The target is an SRPBCC family protein from Acidimicrobiales.

Target sequence: MAFRIEVADDCLTVWLSGWDRLMNGRRRLRFESSAVRRVSVDARGPLEDEVEHRALGVGTHDGAKRPGRRRVGSMIGRAVVGRQFWAVGAGPPSTRLLVLDLGLPPFARAVLEVDDVDAVAARLTATAGRS

Starting binder sequence: ELEEFIEYMEKDIKENKEEIVYQYYGLGGEESVIKKFGSLEEAYKALLRDFRKNAEKYMKFEEEQ

Structure prediction before any mutation:
């Protein structure tokens, strides 16, 4: 059970293994910079508070009601219309997360825990308008 | 193929037992899992039985992605 986030110039790829791969029905998700409308860095607490439940039904018991716990999968909440993808380890509400505003199916946004989040956000912002 | 998939997944479940059991059964929290199954170990055994029973479905679902 693991996820790994790989950042390239024009995309971000989430790799899944073990239980995460099973629960999401896929080995990876790819987010093209051309599909990203906005990049931001936000605190985990407010982002997590609006999440109500997991959207995909394989292993239907969700961690959405357990703040600060690991979240890897499709989520539904009150503030975002549509589905959102989370790939975040266990951590405090002060954790700074990468937020990709996508606006269209399959996901309206992605919430991702990456190393060096400010540098990644700046890099992706620079390429988001190049489609 | 199926045997290798089962071995791979069972190893992962064993290595991440607590998190996976609470994620799979933990709708009412960790306390509800202990109340329902008597222990984490009994919940883990139940999860393994359910996984084995459905392993071919899970393998095919993943392959279709």
């Amino acid at each position: 059970m693991a996820f790994r986030i790989e950042v390239a110039d024009d995309c971000l790829t989430v790799w899944l293994s073990g239980w995460d791969r099973l629960m999401n029905g896929r080995r990876r998700l790819r987010f093209e910079s051309s599909a990203v409308r906005r990049v931001s860095v936000d605190a985990r607490g407010p982002l997590e508070d609006e999440v109500e439940h997991r959207a995909l039904g394989v292993g239907t018991h969700d961690g959405a009601k357990r703040p600060g716990r690991r979240r890897v999968g499709s989520m539904i909440g009150r503030a975002v219309v549509g589905r959102q993808f989370w790939a975040v380890g266990a951590g405090p509400p002060s954790t700074r997360l990468l937020v990709l505003d996508l606006g269209l199916p399959p996901f309206a946004r992605a919430v991702l825990e990456v190393d060096d989040v400010d540098a990644v956000a700046a890099r992706l912002t620079a390429t988001a308008g190049r489609s | 193929e199926l045997e290798e998939f089962i071995e791979y997944m069972e190893k992962d479940i064993k290595e991440n037992k607590e998190e996976i059991v609470y994620q799979y059964y933990g709708l009412g929290g960790e306390e509800s899992v202990i109340k329902k199954f008597g222990s984490l170990e009994e919940a883990y055994k139940a999860l393994l039985r359910d996984f084995r029973k459905n392993a071919e479905k899970y393998m095919k679902f993943e392959e279709e992605q």

All structures and binding effects here were computed, not measured.

Trial 1 introduced Glu19Trp into helix 1 of the starting binder, where the glutamate lay against the target's Met1. Following this mutation, predicted binding was greatly reduced. The variant could not be placed reliably on the target, so the cause was uncertain, but it had traded a negative charge for a bulky ring near the target's Arg69 and Arg70.

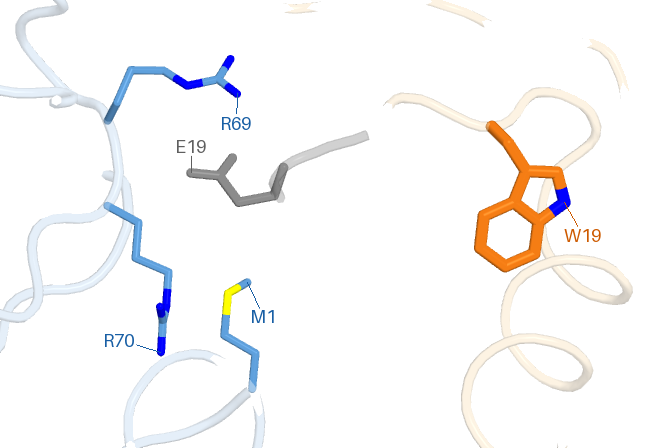
Glu19Trp overlaid on the earlier pose, with the old side chain in gray, the new one in orange, and target Met1, Arg69 and Arg70 in blue. Here and below, any dashes link polar atoms that lie close in one sampled model; the text counts only contacts that most of the models share.

Trial 2 made Glu62Tyr in helix 3, replacing a glutamate that formed a salt bridge with the target's Arg21. Upon this mutation, the complex was predicted to form more readily, and the variant became the parent sequence, the base for further mutations. The tyrosine packed against target Gly18, Arg21 and Leu22 and hydrogen-bonded to the Gly18 backbone, while its own backbone bonded to Arg21. Covering this patch with a ring was probably worth more than an exposed charge pair.

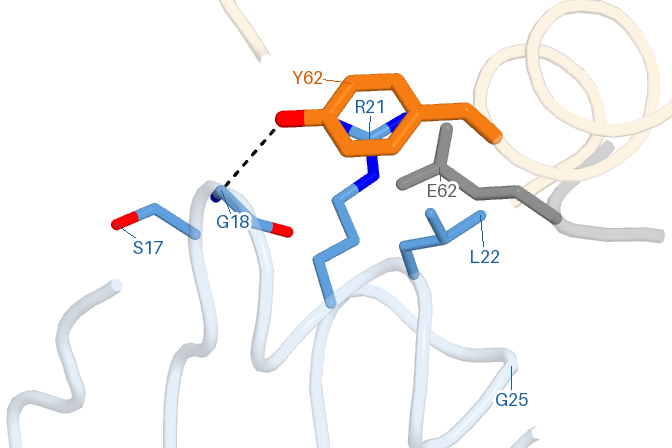
Glu62Tyr beside target Gly18, Arg21 and Leu22.

Trial 3 tested Phe61Leu in helix 3, where the ring rested on the target's Gly25. With leucine engineered in, the target was predicted to find the binder a tighter partner, and the mutation joined Glu62Tyr in the parent sequence. The leucine made no lasting contact with the target, so the contacts did not explain the gain.

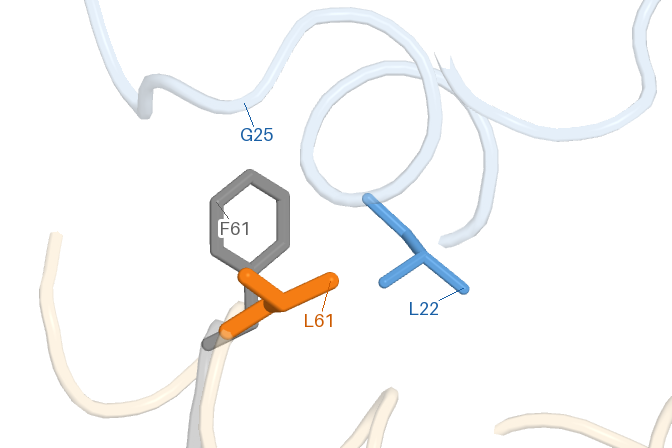
Phe61Leu with target Leu22 and Gly25.

Trial 4 combined Gln23Thr in helix 1 with Tyr58Ile in helix 3. The glutamine only grazed the target around Trp19 and Arg54, while the tyrosine lay against target Leu22 and Val58. In the modelled complex, the pair was a strongly affinity-reducing change and was dropped. No dependable binding arrangement emerged, and the two mutations' effects could not be separated.

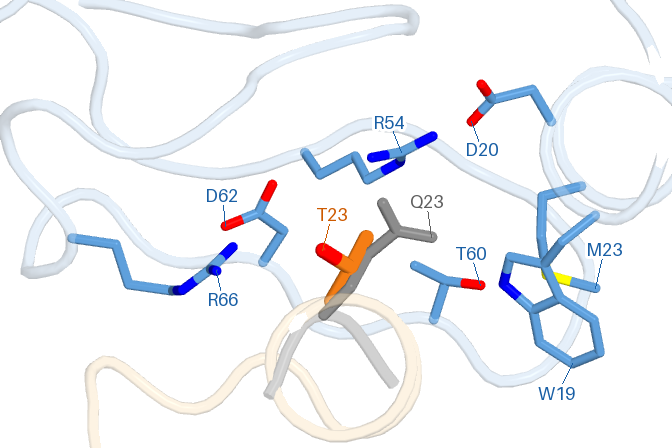
Gln23Thr superimposed on the earlier pose, near target Trp19, Arg54 and Arg66.

Trial 5 changed the same lightly engaged glutamine on its own, as Gln23Val. Following this mutation, computed binding was reduced, and the parent sequence stood. Valine packed against the target's Arg54, but binder Glu30 lost its salt bridge to target Arg69, and binder Tyr62 came off target Leu22. A branched side chain unable to hydrogen-bond may have suited this partly polar spot poorly.

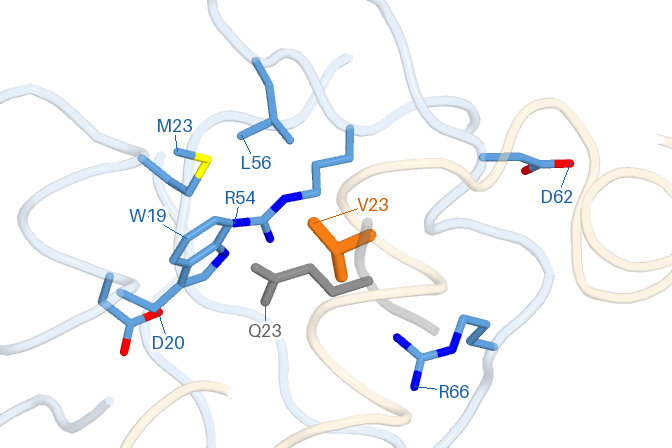
Gln23Val among target Trp19, Met23 and Arg54.

Trial 6 paired Tyr24Trp in helix 1 with Phe51Leu in helix 3. The tyrosine contacted target Trp19 and Gly59, and the phenylalanine brushed target Trp19 and Leu22. Upon these mutations, the complex was expected to form far less readily, so neither was kept. Both new side chains touched target Trp19, and the tryptophan also reached target Met23, but contacts with target Met1, Leu22 and Gly59 were lost. Reshaping the nonpolar surface may have shifted how the binder sat, though neither mutation could be singled out.

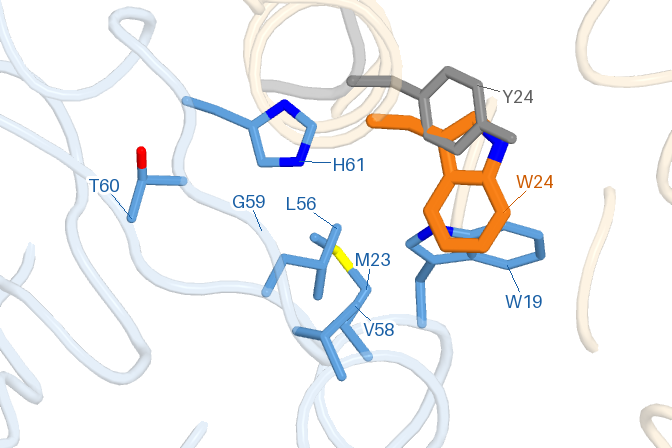
Tyr24Trp with target Trp19, Met23 and Gly59.

Trial 7 placed Glu18Trp in helix 1, at a position with no persistent target contact. With this tryptophan built in, the binder was predicted to be a much looser partner, and the mutation was discarded. There was no trustworthy pose to explain why. As at neighboring position 19, removing an acid near the target's Arg69 might have weakened electrostatic attraction.

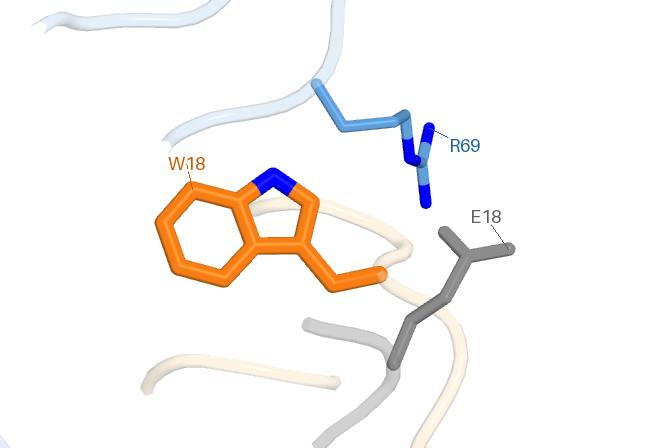
Glu18Trp laid onto the earlier pose, with target Arg69.

Trial 8 brought together Gln23Glu, at the glutamine that skimmed the target near Arg54, and Glu63Lys, at a helix 3 position without a regular target partner. This variant was computed to be roughly affinity-neutral and was not adopted. The new glutamate formed a salt bridge with target Arg54, while the lysine stayed unengaged. The bridge may have only repaid the cost of stripping water from the charges, or the mutations may have offset each other.

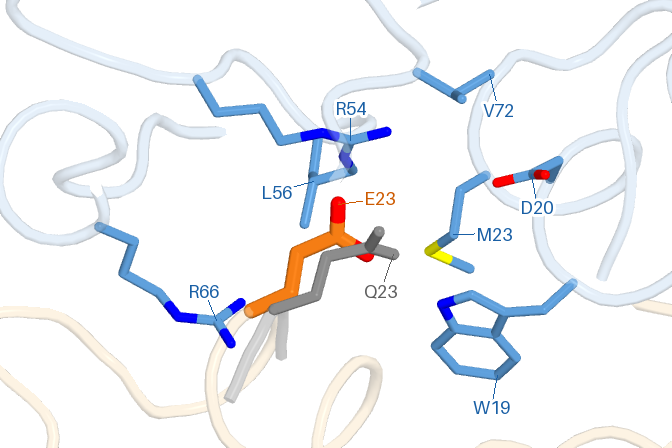
Gln23Glu near target Trp19, Arg54 and Arg66.

Trial 9 made Glu19Gly. In the parent sequence at this point, the glutamate both touched target Met1 and formed a salt bridge with target Arg66. Following the mutation, predicted binding fell sharply, and glutamate was retained. Glycine held neither contact, and binder Asp12 and Asn16 also let go of Met1. The missing charge and side chain were likely causes, perhaps compounded by glycine's tendency to loosen helices.

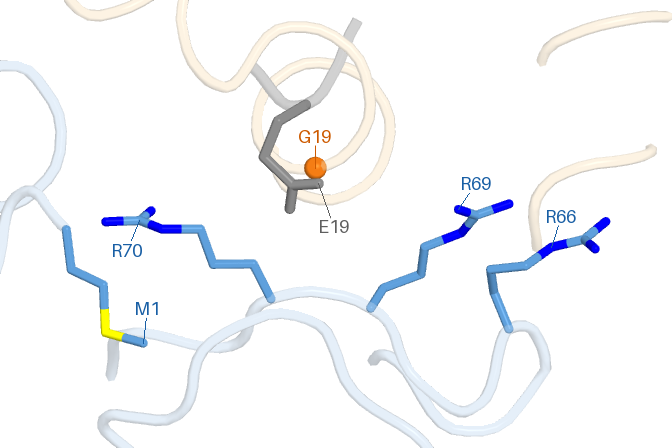
Glu19Gly with target Met1, Arg66, Arg69 and Arg70.

Trial 10 tested Leu27Ile in the loop after helix 1, where leucine leaned on the target's His61. Upon this mutation, the modelled complex formed about as readily, and the parent sequence kept its leucine. Isoleucine met the same histidine, suggesting that either nonpolar shape could serve.

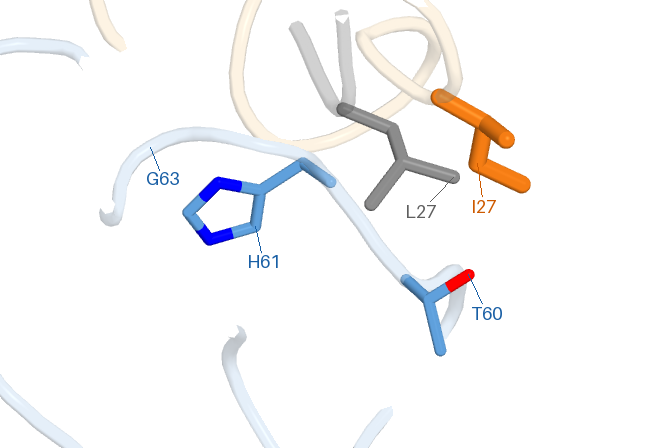
Leu27Ile beside target Thr60, His61 and Gly63.

Trial 11 combined Asp12Ala and Tyr24Met in helix 1. The aspartate hydrogen-bonded to the target backbone at Met1 and Trp19, and the tyrosine sat against target Trp19 and Gly59. With both engineered in, the target was expected to find the binder a far looser partner, and the pair was rejected. Alanine made only glancing contact with Met1, while the new methionine packed against target Trp19 and Met23. Losing the aspartate's hydrogen bonds was a plausible cost, although this trial did not isolate it.

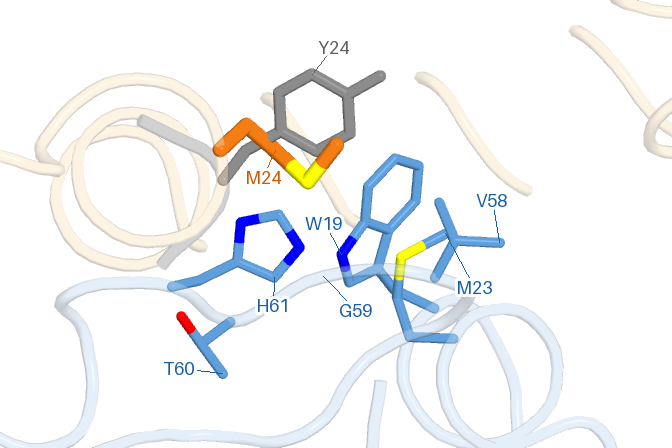
Tyr24Met with target Trp19, Met23 and Gly59.

Trial 12 joined Tyr24Arg, at that same tyrosine on target Trp19 and Gly59, with Gln65Tyr at the binder's C-terminus. The glutamine hydrogen-bonded to target Arg21, lay along Gly25 and Arg26, and bonded to Arg27 through its own backbone. The variant was a predicted affinity-reducing change and was set aside. The new arginine found no stable contact, and the new tyrosine added packing on target Leu22 but lacked the glutamine's side-chain hydrogen bonds. Either loss could have mattered.

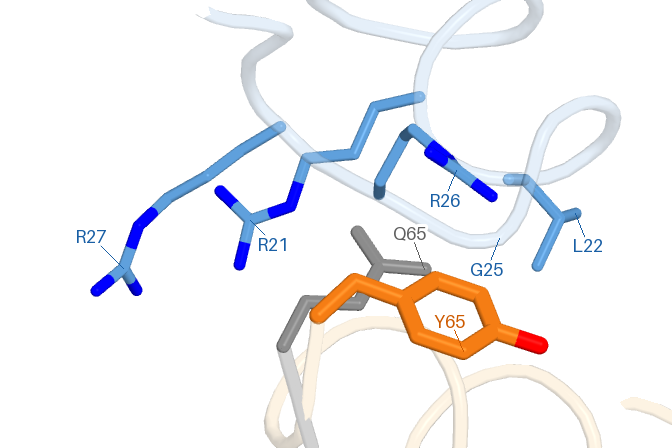
Gln65Tyr alongside target Arg21, Leu22, Gly25, Arg26 and Arg27.

Trial 13 introduced Ile13Lys and Tyr25Glu into helix 1. The isoleucine packed against target Trp19, whereas the tyrosine had no consistent target contact. Following these mutations, computed binding was greatly reduced, and neither was carried forward. The binder had no well-defined placement. Replacing two largely nonpolar side chains with charges could have disturbed either the interface or the binder's own fold.

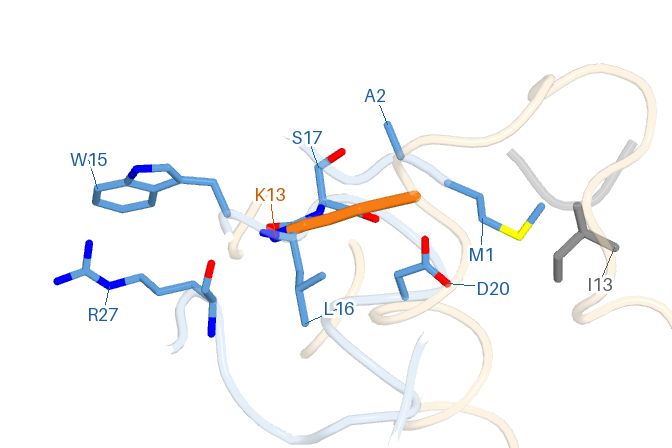
Ile13Lys overlaid on the earlier pose, with target Met1, Trp15, Ser17 and Asp20.

Trial 14 paired Ile20Val, at a helix 1 residue touching target Met1 and Trp19, with Gln65Glu, at the glutamine bonded to target Arg21. Upon these mutations, the complex was predicted to form less readily, leaving the parent sequence unchanged. The shorter valine kept Trp19 but no longer reached Met1. The glutamate formed a salt bridge with target Arg27 while giving up Arg21, Gly25 and Arg26. The new charge pair apparently did not cover the combined losses.

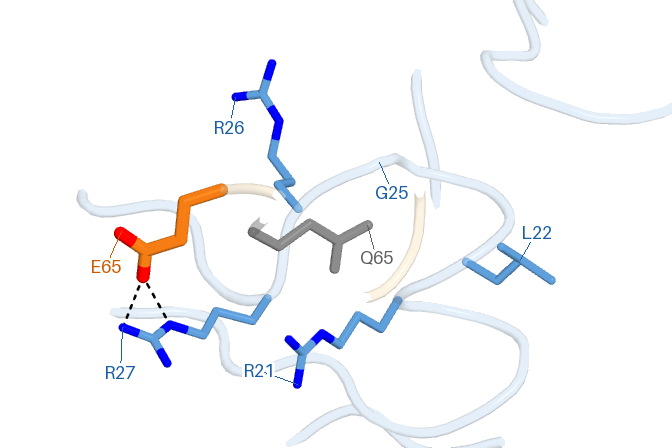
Gln65Glu with target Arg21, Gly25, Arg26 and Arg27.

Trial 15 made Tyr62Leu, replacing the ring that lay over target Arg21 and Leu22. With leucine in its place, the binder was modelled as a looser partner, so tyrosine stayed. Leucine still touched both residues, but nearby binder Gln65 lost its packing on target Arg21 and Gly25. The larger ring may have helped seat the whole C-terminal end.

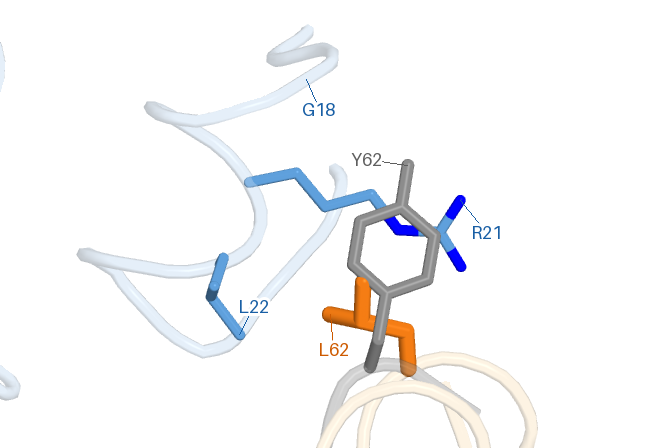
Tyr62Leu beside target Gly18, Arg21 and Leu22.

Trial 16 combined Gln23Ser, at the glutamine loosely touching the target around Arg54, with Leu48Ile, at a helix 3 residue making no sustained target contact. The pair was a predicted affinity-enhancing change, and both mutations entered the parent sequence. Serine hydrogen-bonded to target Arg54 through its side chain and backbone, and also bonded to the backbone of target Gly59. Isoleucine remained unengaged, and binder Glu19 exchanged its bridge to target Arg66 for contact with Arg70. A small polar residue may have allowed a closer approach, but without a serine-only variant the credit belonged to the pair.

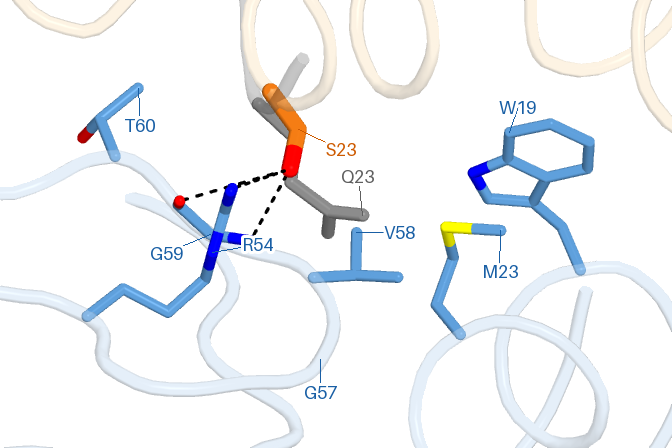
Gln23Ser among target Trp19, Arg54 and Gly59.

Trial 17 tested Leu27Gln at the loop leucine resting on target His61. Following this mutation, modelled binding was reduced, and leucine was retained. Glutamine contacted target Asp62 instead, and binder Ser23 lost its bond to target Gly59 and its backbone bond to Arg54. Since isoleucine had been tolerated, a nonpolar contact with His61 probably helped steady this region.

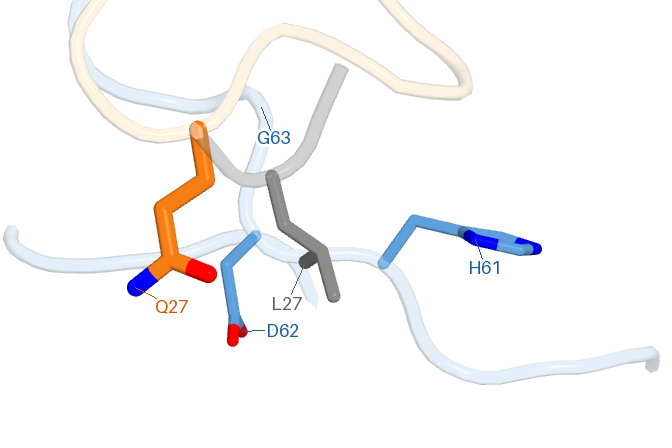
Leu27Gln with target His61, Asp62 and Gly63.

Trial 18 made Glu19Lys, where the glutamate now lay against target Met1 and Arg70. Upon this charge reversal, the complex was expected to form far less readily, and the mutation was dropped. Lysine kept Met1 but not Arg70, and binder Ser23 lost its side-chain bond to target Arg54. Repulsion from the arginine-rich loop was a likely reason, and a preference for an acid here would also fit the tryptophan and glycine results.

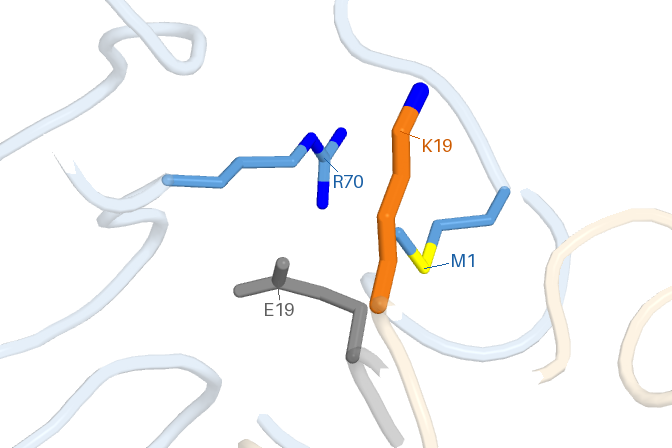
Glu19Lys with target Met1 and Arg70.

Trial 19 introduced Tyr58Val in helix 3, where the ring packed against target Leu22. With valine engineered in, the target was predicted to find the binder a much looser partner, and the parent sequence stood. Valine still touched Leu22, yet binder Ser23 lost hydrogen bonds to target Arg54 and Gly59, and binder Leu27 left target His61. These distant losses suggested that the tyrosine's bulk helped set the binder's orientation.

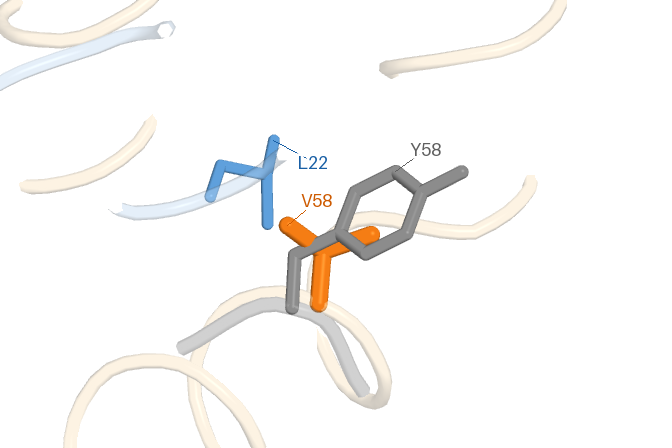
Tyr58Val beside target Leu22.

The best design overall came from trial 16 and carried Gln23Ser, Leu48Ile, Phe61Leu and Glu62Tyr. It was predicted to bind far better than the starting binder, with a confidently modelled interface.

Final binder sequence: ELEEFIEYMEKDIKENKEEIVYSYYGLGGEESVIKKFGSLEEAYKALIRDFRKNAEKYMKLYEEQ

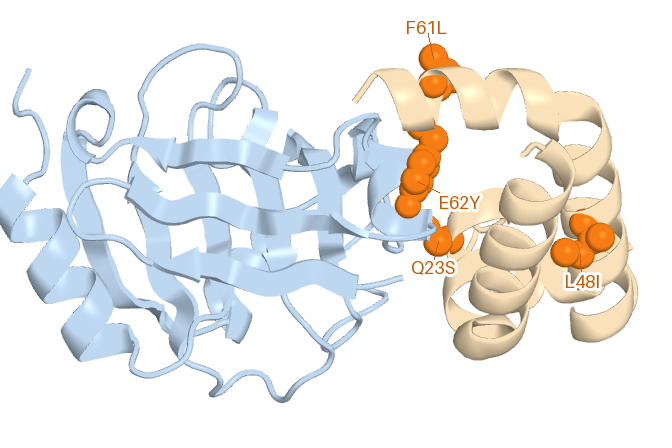
The whole final complex, with the target in pale blue, the binder in pale orange, and side chains that differ from the start as orange spheres.

Taken together, the predictions favored a binder that covered the target's Met1, Gly18, Trp19 and Leu22 with nonpolar and aromatic side chains. Binder Tyr8, Met9, Ile13, Ile20, Tyr24 and Tyr58 supplied that surface, while Asp12 hydrogen-bonded to the target backbone. The case for a large side chain was clearest at position 58, since the others were either untested or changed only in pairs. Around target Arg21, the preferred binder residues were tyrosine at 62 and a hydrogen-bonding glutamine at 65 (also changed only in pairs), with leucine rather than phenylalanine at 61.

Facing the target's Arg66, Arg69 and Arg70, the predictions favored an acidic binder surface: glutamate at 19 and probably 18, with Glu30 providing a salt bridge. Binder position 27 suited an aliphatic residue against target His61, and position 23 did best as a small polar serine beside target Arg54 and Gly59, in the company of Leu48Ile. The predictions argued against removing or reversing the charges at 18 and 19, putting valine at 23 or glutamine at 27, and shrinking the tyrosines at 58 and 62. They also gave no support to trading established packing and hydrogen bonds for a new salt bridge.